The target was an NAD-binding protein from uncultured Faecalibaculum sp.

Target sequence: MKLNTKHRQQPQAGASSRLQNKNVLILGCGHMGALLARSISEQGGWVTVIDRNPDAFTRLPASFSGSVMEEDGMPIQMLEEAGAGSARALAAVTDDEDVNIMWALMARILYDIPVVLCRIKEEALQEIVEDRGIECICPVQLGTETMLNRLEASL

Starting minibinder sequence: MTEAEKKFVRIILWFVKQGYVIGDPNGLSEKLKDLIREMFSGLPDKVREAVIKQIEEEGLDFDLD

The predicted pose of the binder on its target:
């Protein structure tokens, strides 16, 4: 009788994540925020996701091990309650560019969070915001450039 | 003002309004004033003047100086 032994592959060895044991705040649990939160949690980060609409948290998988927080008060108080005083990063990724910039500025300037990412819509704001130590990401610009490159390569 | 400067004025005014609503446990209003002062860094004086004008027009009790 032959024993059917499944060897269990260890997780990919040598994959060390700088996210491990880091406190990360995410403002916005839309599609981008939920994907980011899941990815960070899977890499061992301590994630708190903040959204004013508690129904947005249904985008998180059942295996999500981080925390969620409904934004039901003043933004500065919510940021304090979310643990901004000990956070290593904040990513502001709502659909509202103004909200993203407001939270990113508070995170960087009031709480001295060392890594602050901000989703923006308009490149014109990028220089002003980045001068304050915030990294801006414009997904529409990145996506548009990618699509244009694919069109040029395929036509 | 450029469109980016106009939007930045709106953001500064949002912080002004937060300081107007928030009580001052543990010096939070002073932290907001410091943030607002830092937001003017490197911007033309016309941006600060626009914020001051809007504070006066909206009747906000907030002193930037």
């Amino acid at each position: 009788m032959k024993l059917n032994t499944k060897h269990r592959q260890q997780p990919q060895a040598g994959a060390s994540s700088r996210l491990q044991n880091k406190n990360v705040l995410i403002l916005g649990c839309g599609h981008m925020g939920a994907l980011l939160a899941r990815s960070i949690s899977e890499q061992g980060g301590w994630v708190t996701v903040i959204d004013r609409n508690p129904d947005a948290f249904t985008r998180l998988p059942a295996s999500f091990s981080g925390s969620v927080m409904e934004e039901d008060g003043m933004p500065i108080q919510m940021l304090e309650e979310a643990g901004a005083g000990s956070a290593r990063a904040l990513a502001a990724v709502t659909d509202d560019e103004d909200v993203n910039i407001m939270w990113a500025l508070m995170a960087r300037i009031l709480y001295d969070i060392p890594v602050v990412l901000c989703r923006i819509k308009e490149e014109a704001l990028q220089e002003i915001v980045e001068d304050r130590g915030i990294e801006c990401i414009c997904p529409v610009q990145l996506g548009t450039e990618t699509m244009l490159n694919r069109l040029e390569a395929s036509l | 003002m450029t469109e980016a400067e106009k939007k930045f004025v709106r953001i500064i005014l949002w912080f002004v309004k937060q300081g107007y609503v928030i009580g001052d446990p543990n010096g939070l209003s002073e932290k907001l004033k410091d943030l607002i002062r830092e937001m003017f860094s490197g911007l033309p004086d016309k941006v600060r003047e626009a914020v001051i004008k809007q504070i006066e027009e909206e009747g906000l009790d907030f002193d930037l100086d």

All structures and binding effects described here come from computation, not from experiment.

## Variant 1: I22M, L28K, E38D

Together, I22M, L28K and E38D increased predicted affinity over the starting design. In the binder's second helix, position 28 moved from target I76 to Y111, and position 38 traded packing on target I109 for a salt bridge with R132. Loop residue 22 stayed against target I76. Binder K31 also gained a salt bridge with target D112, so new charge pairs may have outweighed some packing lost by binder F8 and L35. This variant became the reference, the best design so far and the base for further mutations.

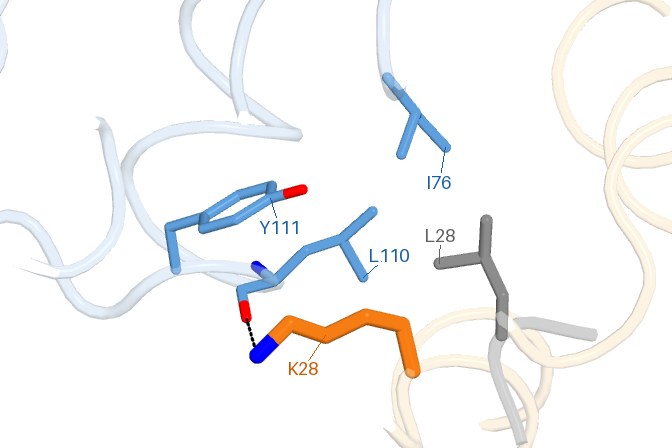
L28K beside target I76, L110 and Y111, with the old side chain gray, the new one orange and target residues blue. The close-ups each come from a single predicted structure, whose polar contacts are dashed; only those that persist from model to model count as bonds in the text.

## Variant 2: N26H, K31V, L35W

The combination of N26H, K31V and L35W was predicted to weaken binding and was dropped. In the reference, binder N26 hydrogen-bonded to target E80, K31 met target L110 and D112, and L35 lay against target L105 and I109. The variant could not be placed reliably on the target, so lost polar contacts and crowding by tryptophan are only possible causes.

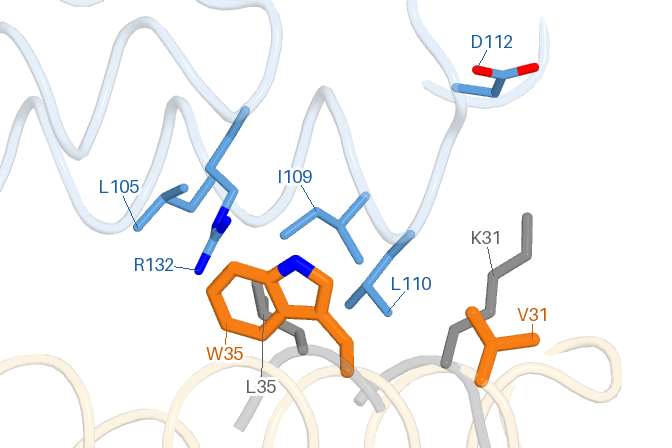
L35W and K31V with target L105, I109, L110, D112 and R132.

## Variant 3: A4V, K31H, M39Q

With A4V, K31H and M39Q, predicted affinity decreased sharply, and the reference stood. Binder A4 had rested on target A124, while M39 had only grazed target L105 and R132. No dependable bound structure emerged. Histidine, shorter than lysine and mostly uncharged, would probably pair poorly with target D112, but its effect was not isolated.

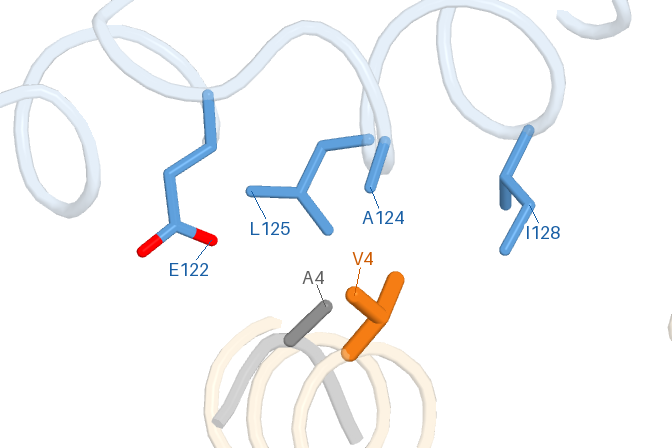
A4V near target E122, A124, L125 and I128.

## Variant 4: F8E, I11E

F8E and I11E were predicted to be severely damaging and were discarded. In the binder's first helix, F8 had covered target I128, and I11 had sat against target I101 and M102. The model found no convincing arrangement for the variant. A likely reason is that burying carboxylates against hydrocarbon strips away their water without supplying a polar partner.

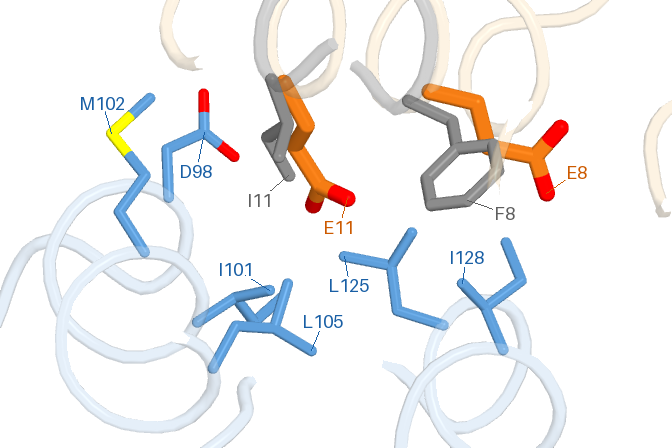
I11E and F8E, laid onto the reference's pose, with target D98, I101, M102, L105, L125 and I128.

## Variant 5: F15V, N26H, K31F

By the model, the variant carrying F15V, N26H and K31F was less likely to bind, so it was not kept. Binder F15 had spanned target M102, L105 and M106, a patch that valine may be too short to reach. The other mutations replaced the partners of target E80 and D112. The variant's placement was too uncertain to check either explanation.

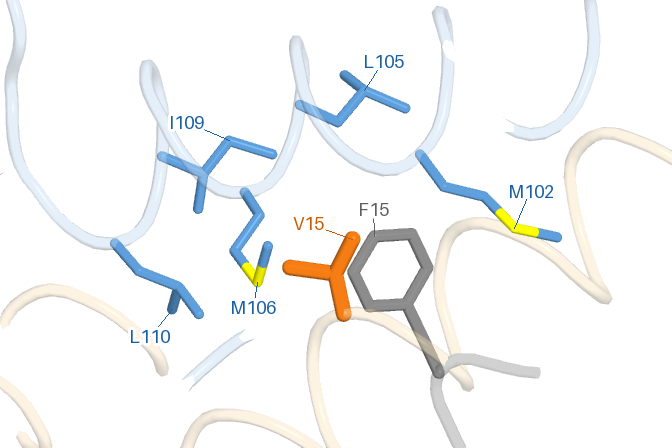
F15V facing target M102, L105, M106, I109 and L110.

## Variant 6: F15L, M39L

F15L and M39L made the modelled interaction stronger, and both entered the reference. Binder L15 only brushed target M106, where phenylalanine had packed broadly, while L39 settled against target R132 more firmly than methionine had. These contacts do not fully explain the gain. Leucine suits a helix better than valine, which may partly account for the contrast with F15V.

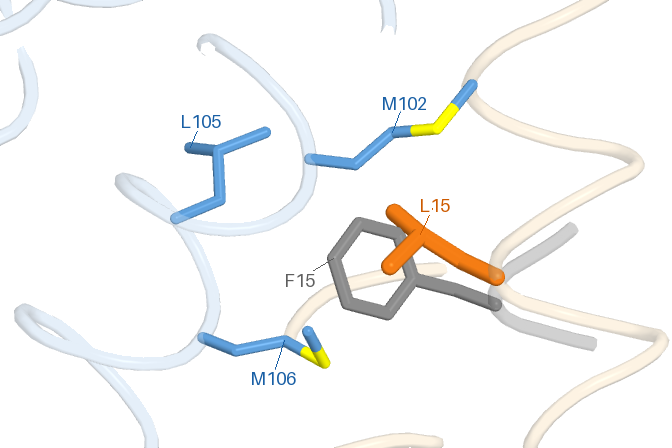
F15L beside target M102, L105 and M106.

## Variant 7: A4V, K28R, K31Y

Introducing A4V, K28R and K31Y was predicted to weaken binding greatly, and none was retained. In the reference, binder A4 lightly touched target A124 and L125, and K28 lay on target L110 and Y111 while hydrogen-bonding to the L110 backbone. The new contacts could not be assigned with confidence. Every variant so far that replaced binder K31 had fared poorly, suggesting that lysine suited the site by target L110 and D112, although it was never changed alone.

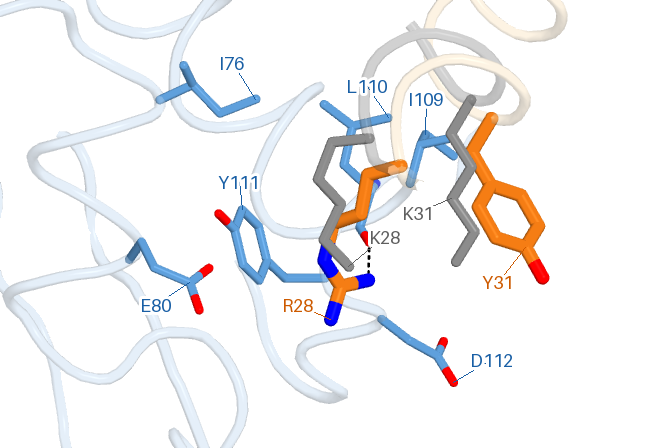
K28R and K31Y among target I76, E80, I109, L110, Y111 and D112.

## Variant 8: E3A, A4S, I11L

Predicted affinity fell steeply with E3A, A4S and I11L, leaving the reference unchanged. Binder position 3 still had no stable partner, and position 4 kept its glancing contacts. Position 11, however, shifted from target I101 and M102 to L105. Binder K7 also lost its packing on target D98, and K28 its backbone hydrogen bond. Isoleucine and leucine differ only in branching, so this site may select for shape as well as hydrophobicity.

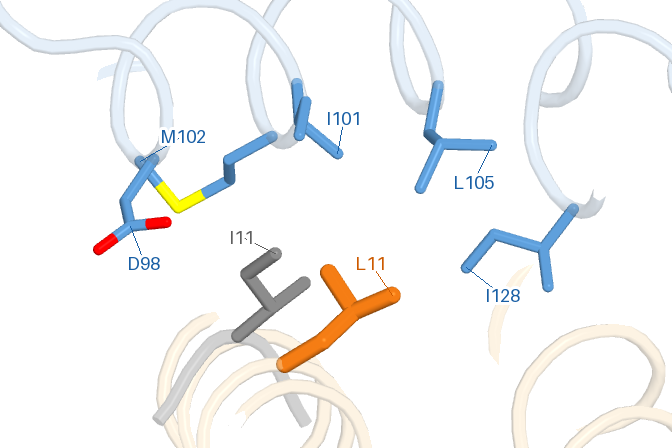
I11L with target D98, I101, M102, L105 and I128.

## Variant 9: W14M, G23P

W14M and G23P produced a large increase in predicted affinity and were carried forward. Binder W14 had contacted target P75, M102 and M106, whereas M14 lay against D98, V99 and M102. In the binder's loop, P23 just reached target Q77.

Binder R10 gained a salt bridge with target D96, and binder I11 and L15 gained packing on target D98 and M102, respectively, although binder N26 and K28 lost hydrogen bonds. The slimmer methionine may have let the first helix seat better, and proline may have stiffened the loop, but their contributions cannot be separated.

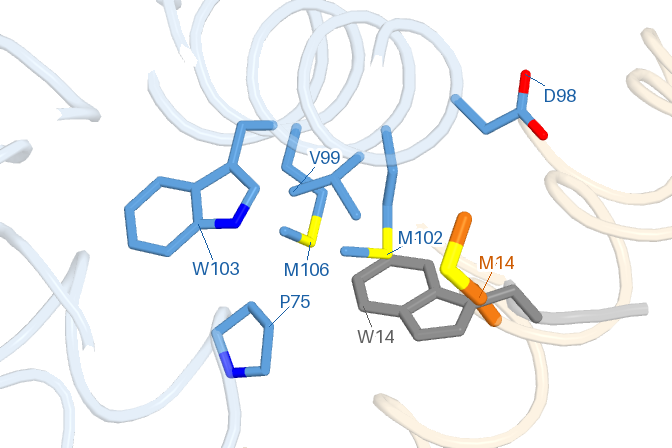
W14M with target P75, D98, V99, M102, W103 and M106.

## Variant 10: F8N, Q18R

The modelled interaction got weaker with F8N and Q18R, which were set aside. Binder N8 still touched target I128. R18 kept target P75 and M102 but gave up glutamine's packing on I76 and M106 and its hydrogen bond to the I76 backbone. Despite new packing elsewhere, binder K7 and R10 lost contacts with the target's acidic stretch from D96 to D98, which may explain the decline.

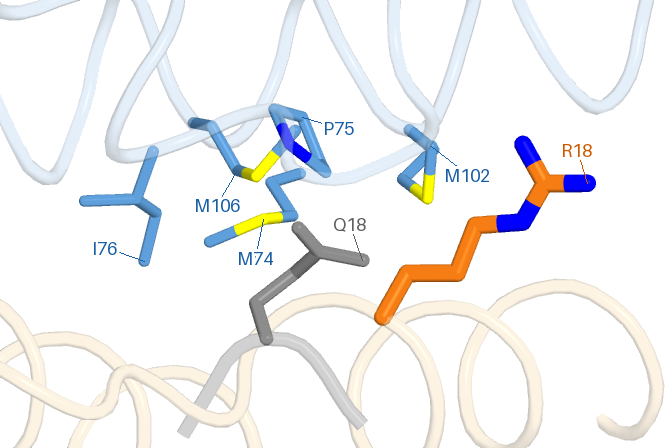
Q18R near target M74, P75, I76, M102 and M106.

## Variant 11: Q18I, D38I

Pairing Q18I with D38I was predicted to be highly damaging, and the reference was retained. Binder I18 lost the backbone hydrogen bond but kept glutamine's packing partners and added target M74. I38 could not form the salt bridge with target R132, and binder K7 and R10 again lost contacts with the acidic stretch. Broken charge pairs plausibly cost more than was recovered through added packing and a restored hydrogen bond from binder K28.

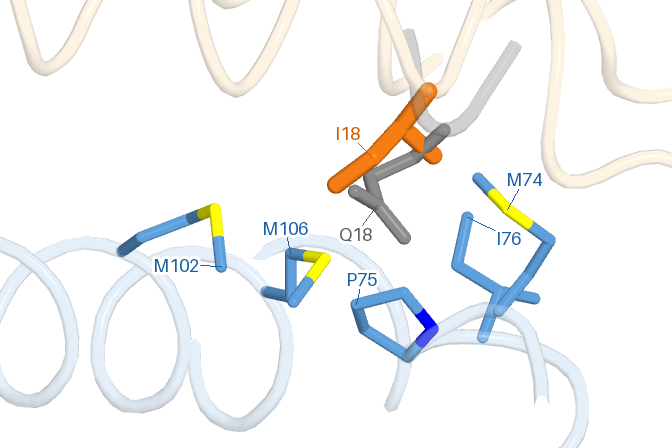
Q18I against target M74, P75, I76, M102 and M106.

## Variant 12: K31R, L32A

K31R and L32A decreased predicted affinity and were not adopted. Binder R31 preserved the contacts with target L110 and D112 and added hydrogen bonds to the backbone of I109 and L110. Binder A32 still touched target L110. The contacts offer no clear cause, though alanine buries less hydrophobic surface than leucine.

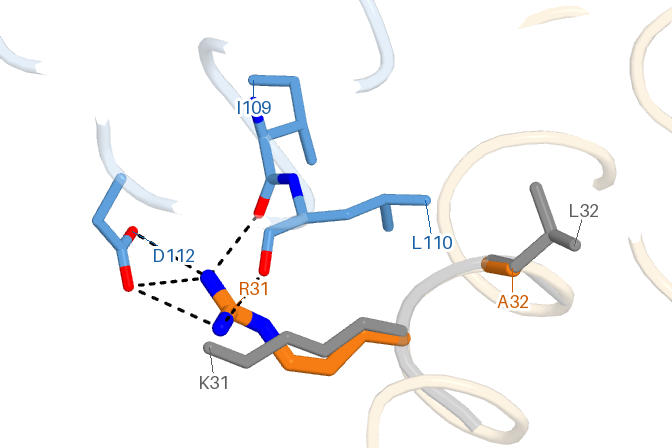
K31R and L32A beside target I109, L110 and D112.

## Variant 13: E3I, P25V, S29P

E3I, P25V and S29P were predicted to be tolerated, with binding about unchanged, so the reference stayed. None of these binder positions held a persistent contact with the target before or after mutation, which probably explains why such different side chains mattered so little.

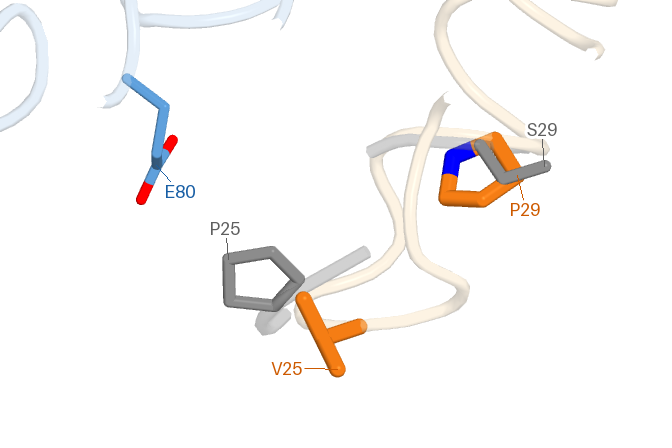
P25V and S29P with target E80.

## Variant 14: Q18V, P25V, F62V

The set Q18V, P25V and F62V was predicted to strengthen binding and gave a new reference. Binder V18 kept a smaller footprint on target P75 and I76, V25 now reached target I76 and Q77, and position 62 remained without a steady partner. Binder M22 gained target P75, and N26 regained its hydrogen bond to target E80, while V21 left target M74 and K31 lost its salt bridge.

P25V had made no lasting contact in variant 13, so the smaller residue at 18 may have helped the loop settle onto the target. Neither glutamine's hydrogen bond nor the bridge to target D112 appeared indispensable.

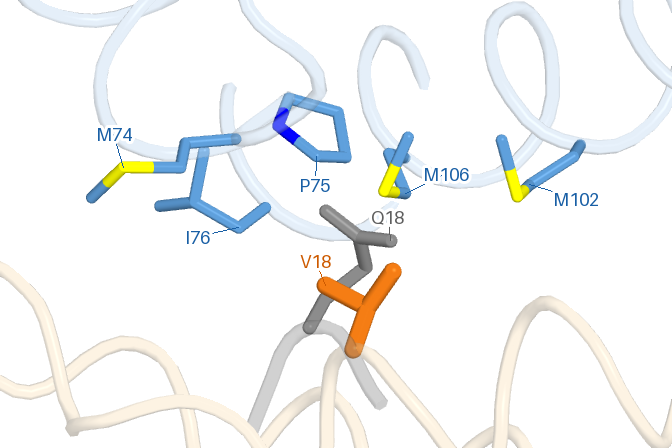
Q18V with target M74, P75, I76, M102 and M106.

## Variant 15: F8M, V25E

F8M and V25E left the design less likely to bind, by the model, and were rejected. Binder M8 kept target L125 but lost I128, and E25 exchanged packing on target I76 and Q77 for a hydrogen bond to Q77. Binder R10 lost its bridge to target D96 and its packing on D98, and N26 lost its hydrogen bond to target E80. The new polar contact apparently did not cover these losses.

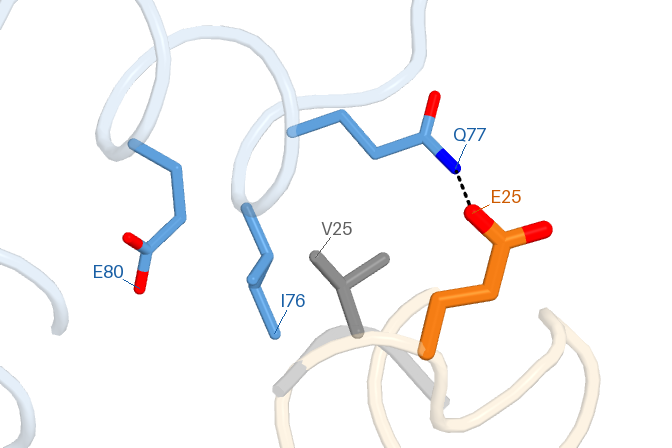
V25E near target I76, Q77 and E80.

## Variant 16: A4S, M14L, K28R

Predicted affinity held about level with A4S, M14L and K28R, and the reference was kept. Binder S4 and L14 reproduced the earlier contacts, while R28 traded packing on target L110 for a salt bridge with E80. This tolerance suggests that A4S and K28R were not the main problems in variants 8 and 7, respectively, though the surrounding sequence had since changed.

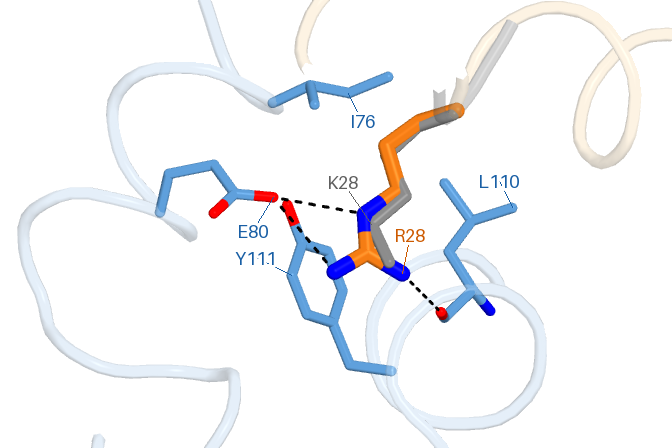
K28R among target I76, E80, L110 and Y111.

## Variant 17: F8M, N26G, I52R

F8M, N26G and I52R left the modelled interaction essentially unchanged and were not carried forward. This time binder M8 held both target L125 and I128. G26 only skimmed target E80, R52 in the third helix had no stable target partner, and binder K28 lost its backbone hydrogen bond. The hydrogen bonds from positions 26 and 28 thus seemed dispensable, and V25E became the likelier cause of the decline in variant 15.

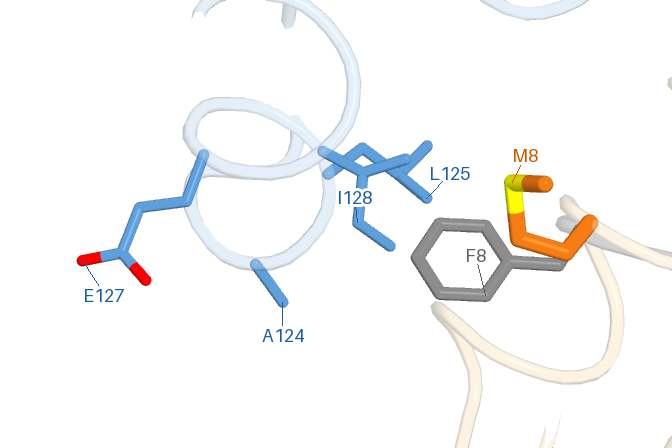
F8M beside target A124, L125, E127 and I128.

## The resulting design

The best design was variant 14, with predicted affinity far above that of the start. It carried W14M, F15L, Q18V, I22M, G23P, P25V, L28K, E38D, M39L and F62V, and its interface was modelled with confidence.

Final sequence: MTEAEKKFVRIILMLVKVGYVMPDVNGKSEKLKDLIRDLFSGLPDKVREAVIKQIEEEGLDVDLD

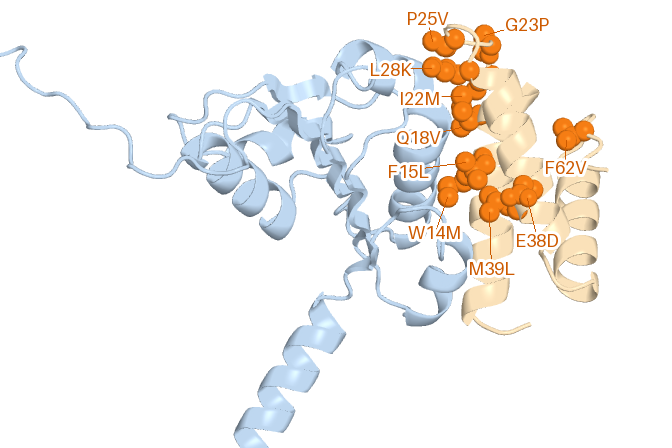
The whole final complex, with the target pale blue, the binder pale orange and side chains that differ from the start as orange spheres.

## What the predictions favor

The predictions favor a hydrophobic face on the binder's first helix. This has phenylalanine or methionine at 8 against target L125 and I128, isoleucine at 11 against I101, and methionine or leucine at 14 with leucine at 15 around M102. Binder V18, M22 and V25 extend the nonpolar surface over target P75, I76 and Q77. On the second helix, leucines at 32, 35 and 39 cover target L110, L105, I109 and R132.

Around this core, the favored designs match charges: binder K7 and R10 face target D96, E97 and D98, and binder D38 pairs with target R132. Long basic side chains suit the region around target L110, with lysine or arginine at binder position 28 and lysine at 31.

The predictions argue against acidic residues on the hydrophobic contacts at binder positions 8, 11 and 25. They also suggest caution in reshaping I11, replacing K31, shrinking L32 or removing the charge at 38, although all of these were tested alongside other mutations. Added hydrogen bonds or salt bridges did not reliably raise predicted affinity, so each mutation is best judged by what happens across the whole interface.